User: Which surface of the target, a Pvc16 N-terminal domain-containing protein from Bacillota, does this 88-residue minibinder cover?
Target: MSYTAIADVSQSLTKLFRNTLSPEPIKKKENIGLCSPAEKGDFQLSLYLYNIEESGEFRQNIMIEMNDGSQKYPPKVFYLYYLLTAYSTADIKSKALDEHKILGKAIQILHDNQILSGSMLEGQLRNTDQEIRIETKNLSYDEMMRIWHFNDIPYSLSVAYKVGPIYIESTKFKKPPRVIKSSIKILRSDK
Starting binder: GARYKIIISYKYEGAKGPIVYEAEITERQAKELRRVLRKMLAAKSKREMRAAVRTLRPEKLSEKEAEKAGILLEMIFHVLADQRGPND

Predicted complex (target, then binder):
């Protein structure tokens, strides 16, 4: 859970698509990658990280005072939001259908791999206890229009995904301590 | 209606005291979280505990309620898994 966690997730998703969508329906693995739709180049499938949202639910205590007088910062927790867009290199008569087929298979792949864990994760996340969930993010028309504000670039069919949780730990934490005691209570709180 | 809250308390080795997290939750969330939590606490491995988390039924909740419940369960999973350590 280092500063590379966001990049590792992006790389994990890219590798998943390259291993499952090539050579069919996307002949070249190089045509699958991370980019903004504004910079698609030769891509037939792009993954665009358009928002990073910090979870407010994990920020109860900013600092933990340790018995030795040192301070510990809890990990920051984020959710990543990706836009998945398909593009065809076919002629105009078959371009749209090819895009629908690419996106359809990509959606199926993420449905079948809703949980990224173990060897599916790249970089420093590989073979950790992390379980990163992939959920479809339903965007309203207005939300999609705000994301797709690339000047002079026609809309291309896209679907959004919420991916996380992603943990980023403080480097001031030289030896990660373990939790030695925990309690979870659900109480009626009428007053 | 009935008002509920969840209190998640956990203490790191060597810390002076615990971290305490509290959040208001709806009655529907409380029912679902109790059911899932019971399964998580009964789990004999991290893998079983992950399976328990997956039993959350989002159709019993609004979209906003389900999102918050999912976040809370991930926090709880992180705490409980960290307590078990690497040998699971």
């Amino acid at each position: 859970m280092s500063y590379t966690a966001i990049a590792d997730v992006s790389q994990s998703l890219t590798k998943l698509f390259r291993n499952t969508l090539s050579p069919e329906p996307i002949k070249k693995k190089e045509n699958i990658g991370l980019c903004s739709p504004a910079e698609k180049g030769d891509f037939q499938l792009s993954l665009y990280l358009y928002n990073i949202e910090e979870s407010g639910e994990f920020r109860q205590n900013i600092m933990i005072e340790m018995n030795d007088g040192s301070q510990k910062y809890p990990p920051k927790v984020f959710y990543l939001y990706y836009l998945l867009t398909a593009y065809s290199t076919a002629d105009i008569k078959s371009k749209a259908l090819d895009e629908h087929k690419i996106l359809g298979k990509a959606i199926q792949i993420l449905h079948d791999n809703q949980i990224l864990s173990g060897s599916m994760l790249e970089g420093q996340l590989r073979n950790t206890d992390q379980e990163i969930r992939i959920e479809t993010k339903n965007l309203s028309y207005d939300e999609m229009m705000r994301i797709w504000h690339f000047n002079d670039i026609p809309y291309s069919l896209s679907v959004a995904y919420k991916v996380g949780p992603i943990y980023i730990e403080s480097t001031k934490f030289k030896k990660p301590p373990r939790v030695i005691k925990s309690s979870i209570k659900i109480l009626r709180s009428d007053k | 209606g009935a008002r509920y809250k969840i209190i998640i308390s956990y203490k790191y080795e060597g810390a002076k005291g615990p971290i305490v997290y509290e959040a208001e939750i709806t009655e529907r969330q409380a029912k679902e979280l109790r059911r899932v939590l019971r399964k998580m606490l009964a789990a004999k491995s991290k893998r079983e505990m992950r399976a328990a988390v997956r039993t959350l039924r989002p159709e019993k909740l609004s979209e906003k309620e389900a999102e918050k419940a999912g976040i809370l369960l991930e926090m709880i999973f992180h705490v409980l898994a960290d307590q078990r350590g690497p040998n699971d």

Advisor: The binder's first strand pairs with the target's strand around Ile180 to Leu187. Its third helix lies against target Phe58 and Tyr167, while its second helix reaches target Glu131. Every structure and outcome here is computed, not measured.

User: Does binding get better or worse with K5R, I7F and V20N?

Advisor: Most likely neither, by prediction. Binder positions 5 and 7 keep their backbone hydrogen bonds to the target strand. Phe7 adds contact with target Leu187, but Arg5 sits near the like charge of target Lys191, and position 20 stays off the interface. The starting design remains the current lead.

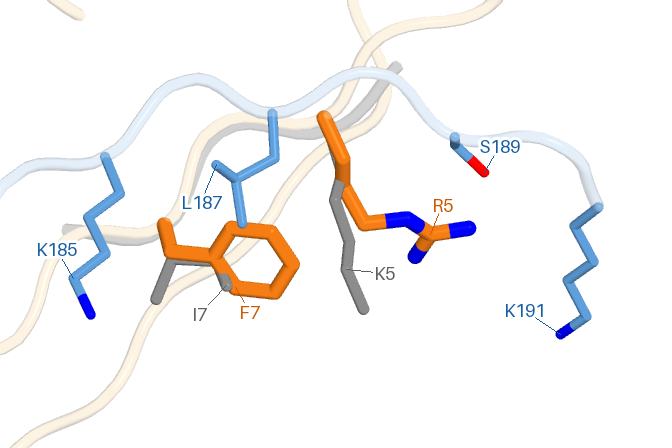
K5R and I7F by target Lys185, Leu187 and Lys191, with old side chains gray, new ones orange and target residues blue. These views use one predicted model apiece and draw its polar contacts as dashes; the description keeps to bonds found in a majority of the models.

User: Is the Y12E, G70R, I71M mutant a weaker or stronger partner?

Advisor: Much stronger, the predictions suggest. In the binder's first strand, Glu12 trades contacts with target Ile64 and Val179 for a salt bridge to target Lys72. In the third helix, Arg70 pairs with target Glu135 despite nearby Arg133, where glycine offered nothing. Binder Met71 keeps target Glu57 and Phe58 and exchanges Tyr79 for Pro165. The new charge pairs plausibly help, though no edit is tested alone. This becomes the current lead.

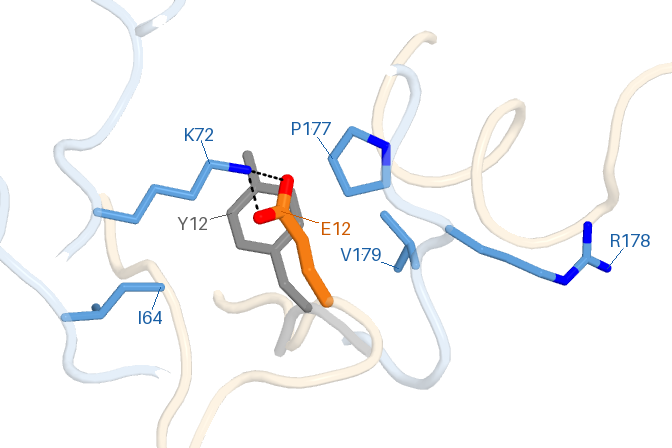
Y12E with target Ile64, Lys72, Pro177 and Val179.

User: Can E22M, L33V and R50Y out-bind the current lead?

Advisor: No, predicted binding falls far short. Binder Glu22 loses its backbone and salt-bridge links to target Arg59, and Tyr50 gives up arginine's hold on target Asp129 and Glu131. Binder Val33 meets target Ile186 more fully, but the pose shifts. Removing two charge pairs may be the cost.

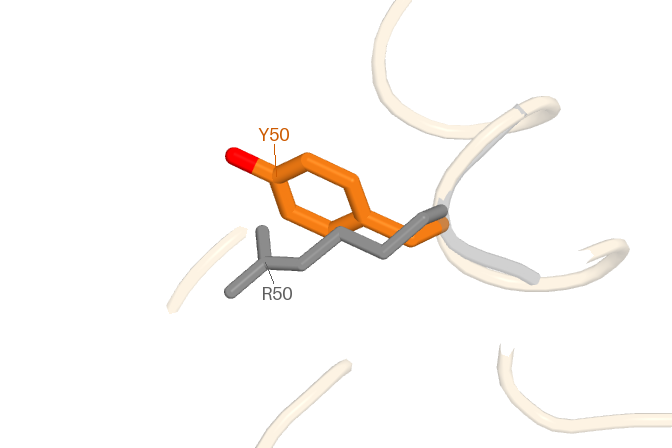
R50Y, with the old binder laid onto the new pose and no target residue close enough to draw.

User: What would you expect from S9T, E22Y and E67Y?

Advisor: Expect far weaker binding, with no reliable placement of the binder. In the current lead, Ser9 bonds to target Ser183 through the backbone, while Glu22 and Glu67 pair with target Arg59 and Lys162. Tyrosine cannot supply those negative charges, which may matter.

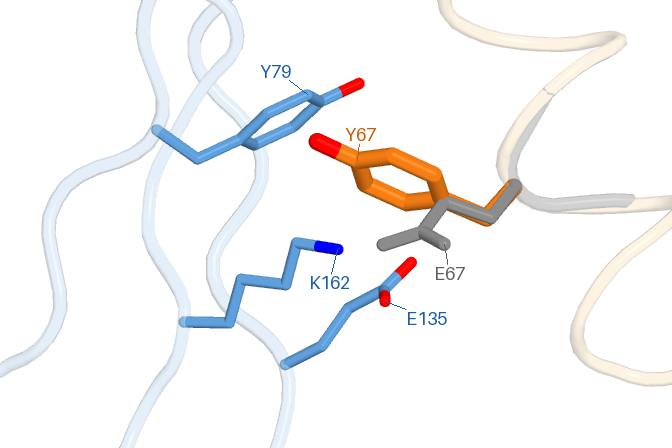
E67Y laid onto the earlier pose, near target Tyr79, Glu135 and Lys162.

User: Predict the effect of M71Q, I76W and Q83V on complex formation.

Advisor: It is predicted to be strongly disfavoured. All three sit in the binder's third helix. Gln71 bonds to target Ser55 but leaves Glu57 and Pro165. Bulky Trp76 spreads from target Ile184 onto Ser182 and Ser183. Val83 lacks glutamine's polar tip and loses its bonds to target Arg178 and Ser182. Any of these could contribute.

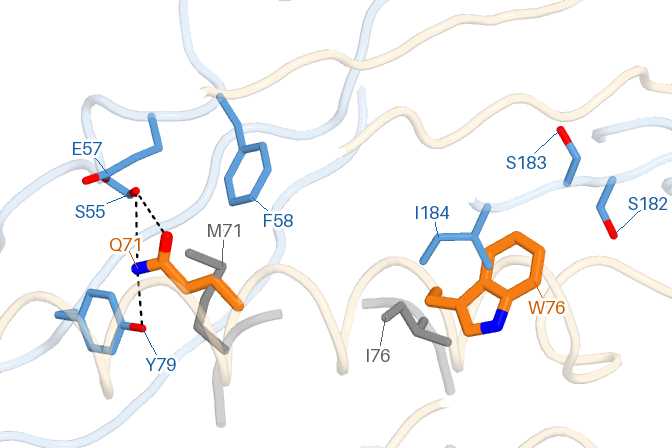
M71Q and I76W with target Ser55, Phe58, Ser182 and Ile184.

User: Consider K11L, V20I and Y21F. Do they raise, lower or preserve binding?

Advisor: They raise predicted binding. Binder Leu11 keeps its backbone bonds to target Ile180 and Lys181, and Ile20 keeps those to target Asn61. Binder Phe21 still lies against target Phe58 and Gln60, replacing a hydrogen bond to Pro75 with nonpolar contact. Greasier side chains may suit these strand positions, though the credit cannot be divided. All three enter the current lead.

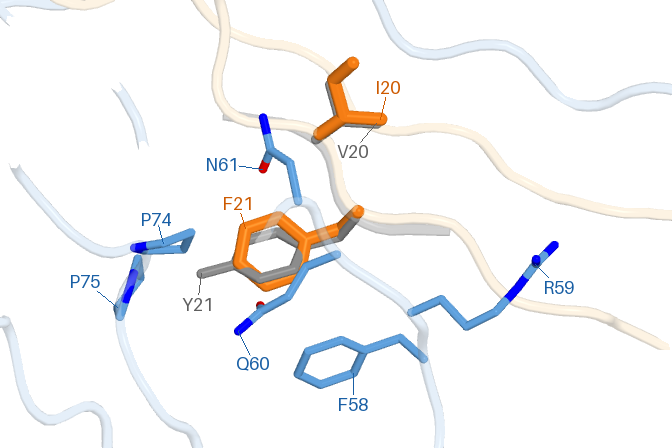
Y21F and V20I beside target Phe58, Gln60, Asn61 and Pro75.

User: Does binding get better or worse with L11N, A15V and R34E?

Advisor: Far worse, by prediction, and the complex is too uncertain to read. Binder Leu11 rests against target Ile180, Ala15 against Met66, and Arg34 bonds to the backbone of target Ile186. Asparagine is a poorer nonpolar partner and glutamate cannot donate that bond, which are possible explanations.

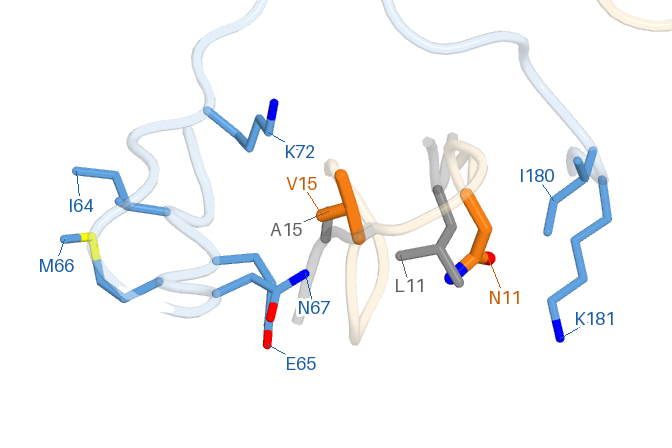
L11N and A15V near target Met66, Ile180 and Lys181.

User: Is the E12G, R54L, E67Q mutant a weaker or stronger partner?

Advisor: Much weaker in the model. The edits remove the binder's salt bridges to target Lys72, Glu131 and Lys162, respectively. Binder Gly14 and Lys16 also lose backbone bonds to the target. New nonpolar contacts with target Phe58 and Ile184 apparently cannot compensate.

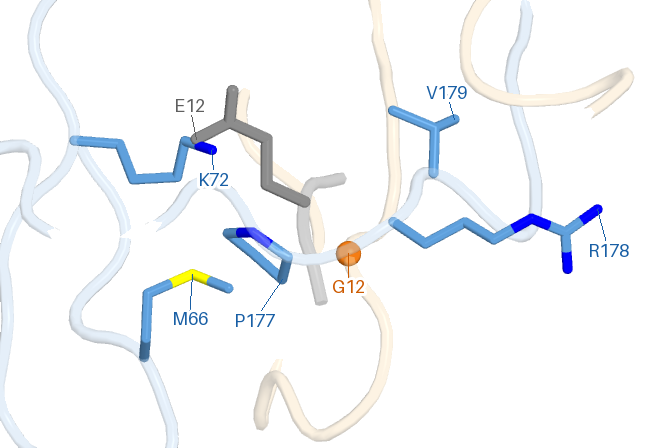
E12G with target Lys72, Pro177 and Arg178.

User: Can F21Y, R54S and E74A out-bind the current lead?

Advisor: No, they are predicted to fall well short. Binder position 21 leaves target Phe58, Gln60 and Pro75, and Ser54 cannot pair with target Glu131. Binder Glu74 only grazed the target, and alanine makes no lasting contact. Tyr21 fitted the interface earlier, so its hydroxyl alone is an unconvincing explanation.

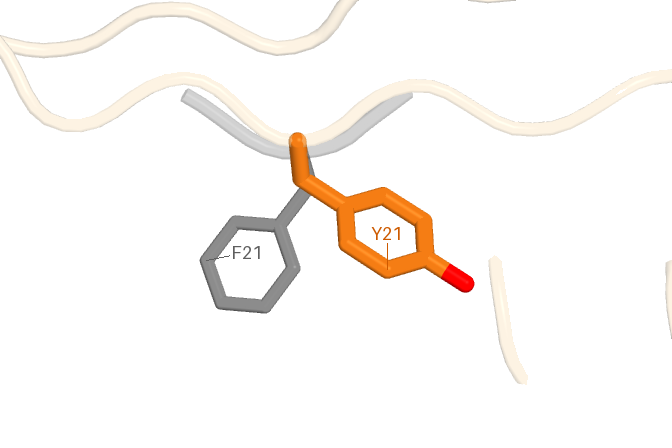
F21Y, with the old binder laid onto the new pose and no target residue within drawing range.

User: What would you expect from V79L alone?

Advisor: Expect weaker binding. In the binder's third helix, valine just brushes target Val179 and Ser182, whereas leucine presses against them. Binder His78 meanwhile loses contact with target Asp129. The larger side chain may nudge the helix, but the contacts do not clearly explain the loss.

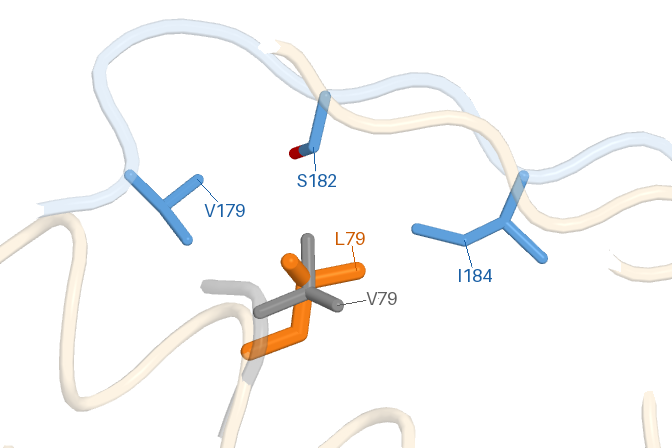
V79L beside target Val179, Ser182 and Ile184.

User: Predict the effect of M71R on complex formation.

Advisor: It is predicted to be heavily disfavoured. Binder Met71 touches target Glu57, Phe58 and Pro165 and makes a backbone-mediated bond with Tyr167. Arginine keeps only Phe58 and turns to target Ser55, much as glutamine did. This single edit suggests that the site prefers a nonpolar side chain.

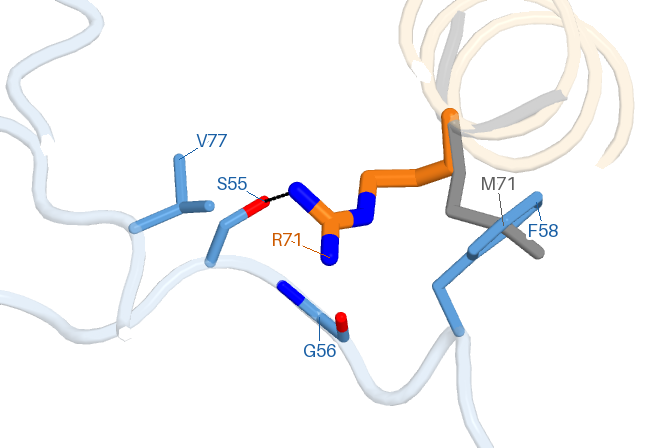
M71R near target Ser55, Phe58 and Val77, with the old binder laid onto the new pose.

User: Consider R3L, I8N and S9K. Do they raise, lower or preserve binding?

Advisor: They lower predicted binding sharply, leaving no dependable docked structure. In the current lead, Arg3 and Ser9 make backbone bonds to target Ser189 and Ser183, and Ile8 lies against target Ile184. A polar residue at binder position 8 might unsettle that strand pairing.

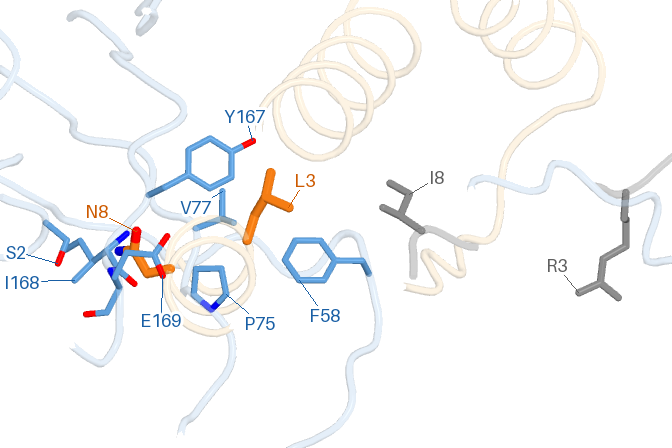
R3L and I8N laid onto the earlier pose, with target Phe58, Pro75 and Tyr167 among the residues drawn.

User: Does binding get better or worse with E13Q, A23R and L33I?

Advisor: Much worse, the model indicates. Binder Gln13 keeps glutamate's contacts with target Arg178 and Ile180, and Ile33 settles against target Ile186. However, Arg23 loses alanine's contact with target Phe58, and binder Glu12 parts from target Lys72. A long, charged side chain may fit poorly at position 23.

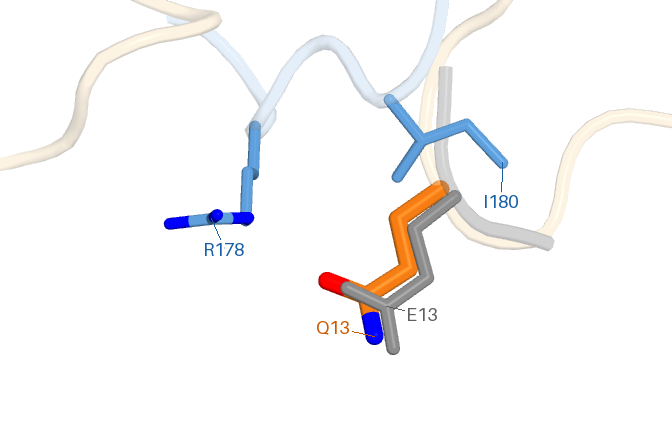
E13Q by target Arg178 and Ile180, with the old binder laid onto the new pose.

User: Is the H78L mutant a weaker or stronger partner?

Advisor: Stronger, according to the prediction. Histidine in the binder's third helix touches target Asp129 and Gln130. Leucine keeps Gln130 and reaches target Tyr167, whose ring probably suits a nonpolar neighbour. Binder Asp82 also gains a bond to the backbone of target Val179. Leu78 joins the current lead.

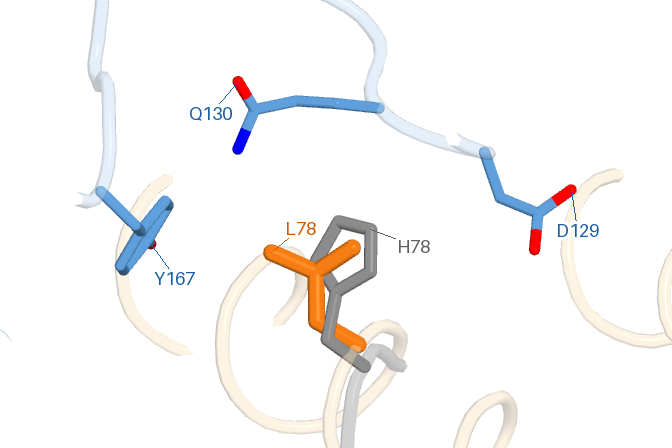
H78L with target Asp129, Gln130 and Tyr167.

User: Can I20M, E22R and R54T out-bind the current lead?

Advisor: No, predicted binding is far poorer, and the binder's position is uncertain. Binder Ile20 and Glu22 normally make backbone bonds to target Asn61 and Arg59. Arg22 could repel that arginine, while Thr54 cannot keep the salt bridge to target Glu131.

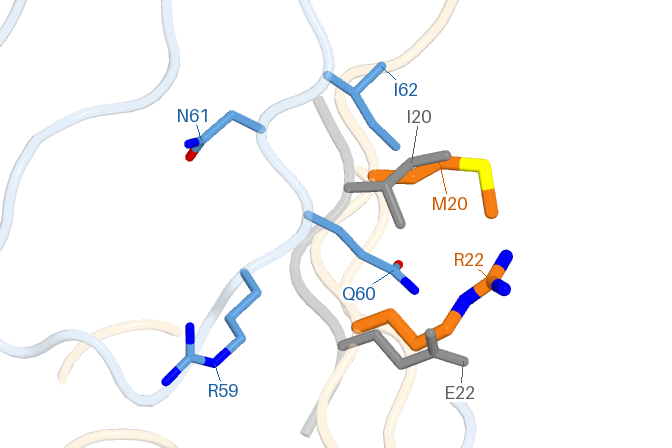
E22R and I20M near target Arg59, Gln60 and Asn61.

User: What would you expect from S9Y, A15Q and E22Y?

Advisor: Expect much weaker binding. Each larger side chain adds contact: binder Tyr9 with target Ser183, Gln15 with Ile64, and Tyr22 with Arg59 and Asn61. Yet binder Gly14 and Lys16 lose their backbone pairing with target Asn67 and Glu65. The added bulk may displace that binder loop.

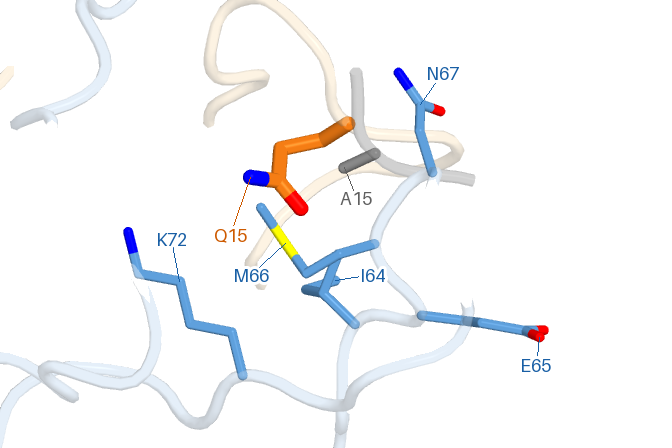
A15Q beside target Ile64, Glu65, Met66 and Asn67.

User: Predict the effect of L11V, R54F and R70K on complex formation.

Advisor: It is predicted to be strongly disfavoured. Binder Val11 preserves leucine's contacts. Phe54 trades the salt bridge with target Glu131 for contact with target Ile115. Binder Lys70 stays beside target Arg133 but no longer pairs with Glu135. The lost charge pairs are the likeliest explanation.

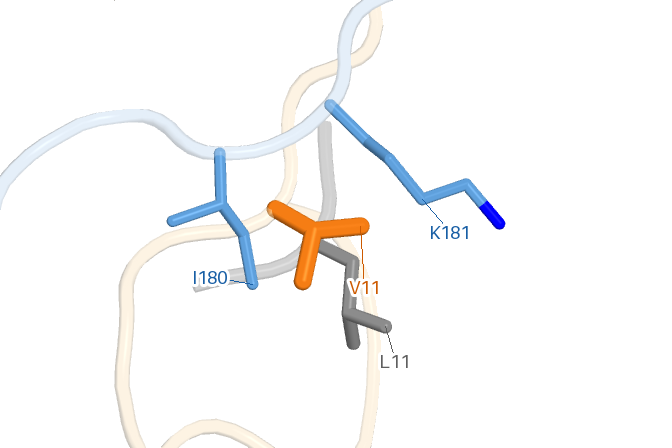
L11V with target Ile180 and Lys181.

User: Which design is best overall?

Advisor: The one carrying K11L, Y12E, V20I, Y21F, G70R, I71M and H78L, with far better predicted binding than the start and a confidently modelled interface.
Final binder: GARYKIIISYLEEGAKGPIIFEAEITERQAKELRRVLRKMLAAKSKREMRAAVRTLRPEKLSEKEAEKARMLLEMIFLVLADQRGPND

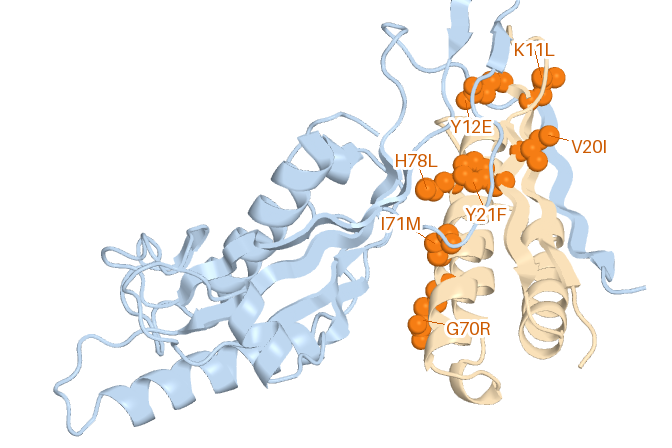
The final complex, with the target pale blue, the binder pale orange and side chains that differ from the start as orange spheres.

User: So what does this target want from a binder?

Advisor: The predictions favour backbone pairing along target Arg178 to Ser189, and with target Arg59, Asn61, Glu65 and Asn67. They favour nonpolar binder side chains: Ile6, Ile8 and Ile76 against target Ile184, Leu11 against Ile180, Phe21 and Met71 against Phe58, and Leu78 against Tyr167.

Around these, they favour complementary charges: binder Glu12 and Glu67 for target Lys72 and Lys162, Arg50 and Arg54 for target Glu131, and Arg70 for target Glu135. That evidence comes from grouped edits, as does the case for keeping binder Glu22 and Gln83.

The clearest things to avoid are arginine at binder position 71 and leucine at 79. Removing salt bridges or enlarging binder Ala15 and Ala23 also looks risky, and extra contact alone does not reliably improve predicted binding.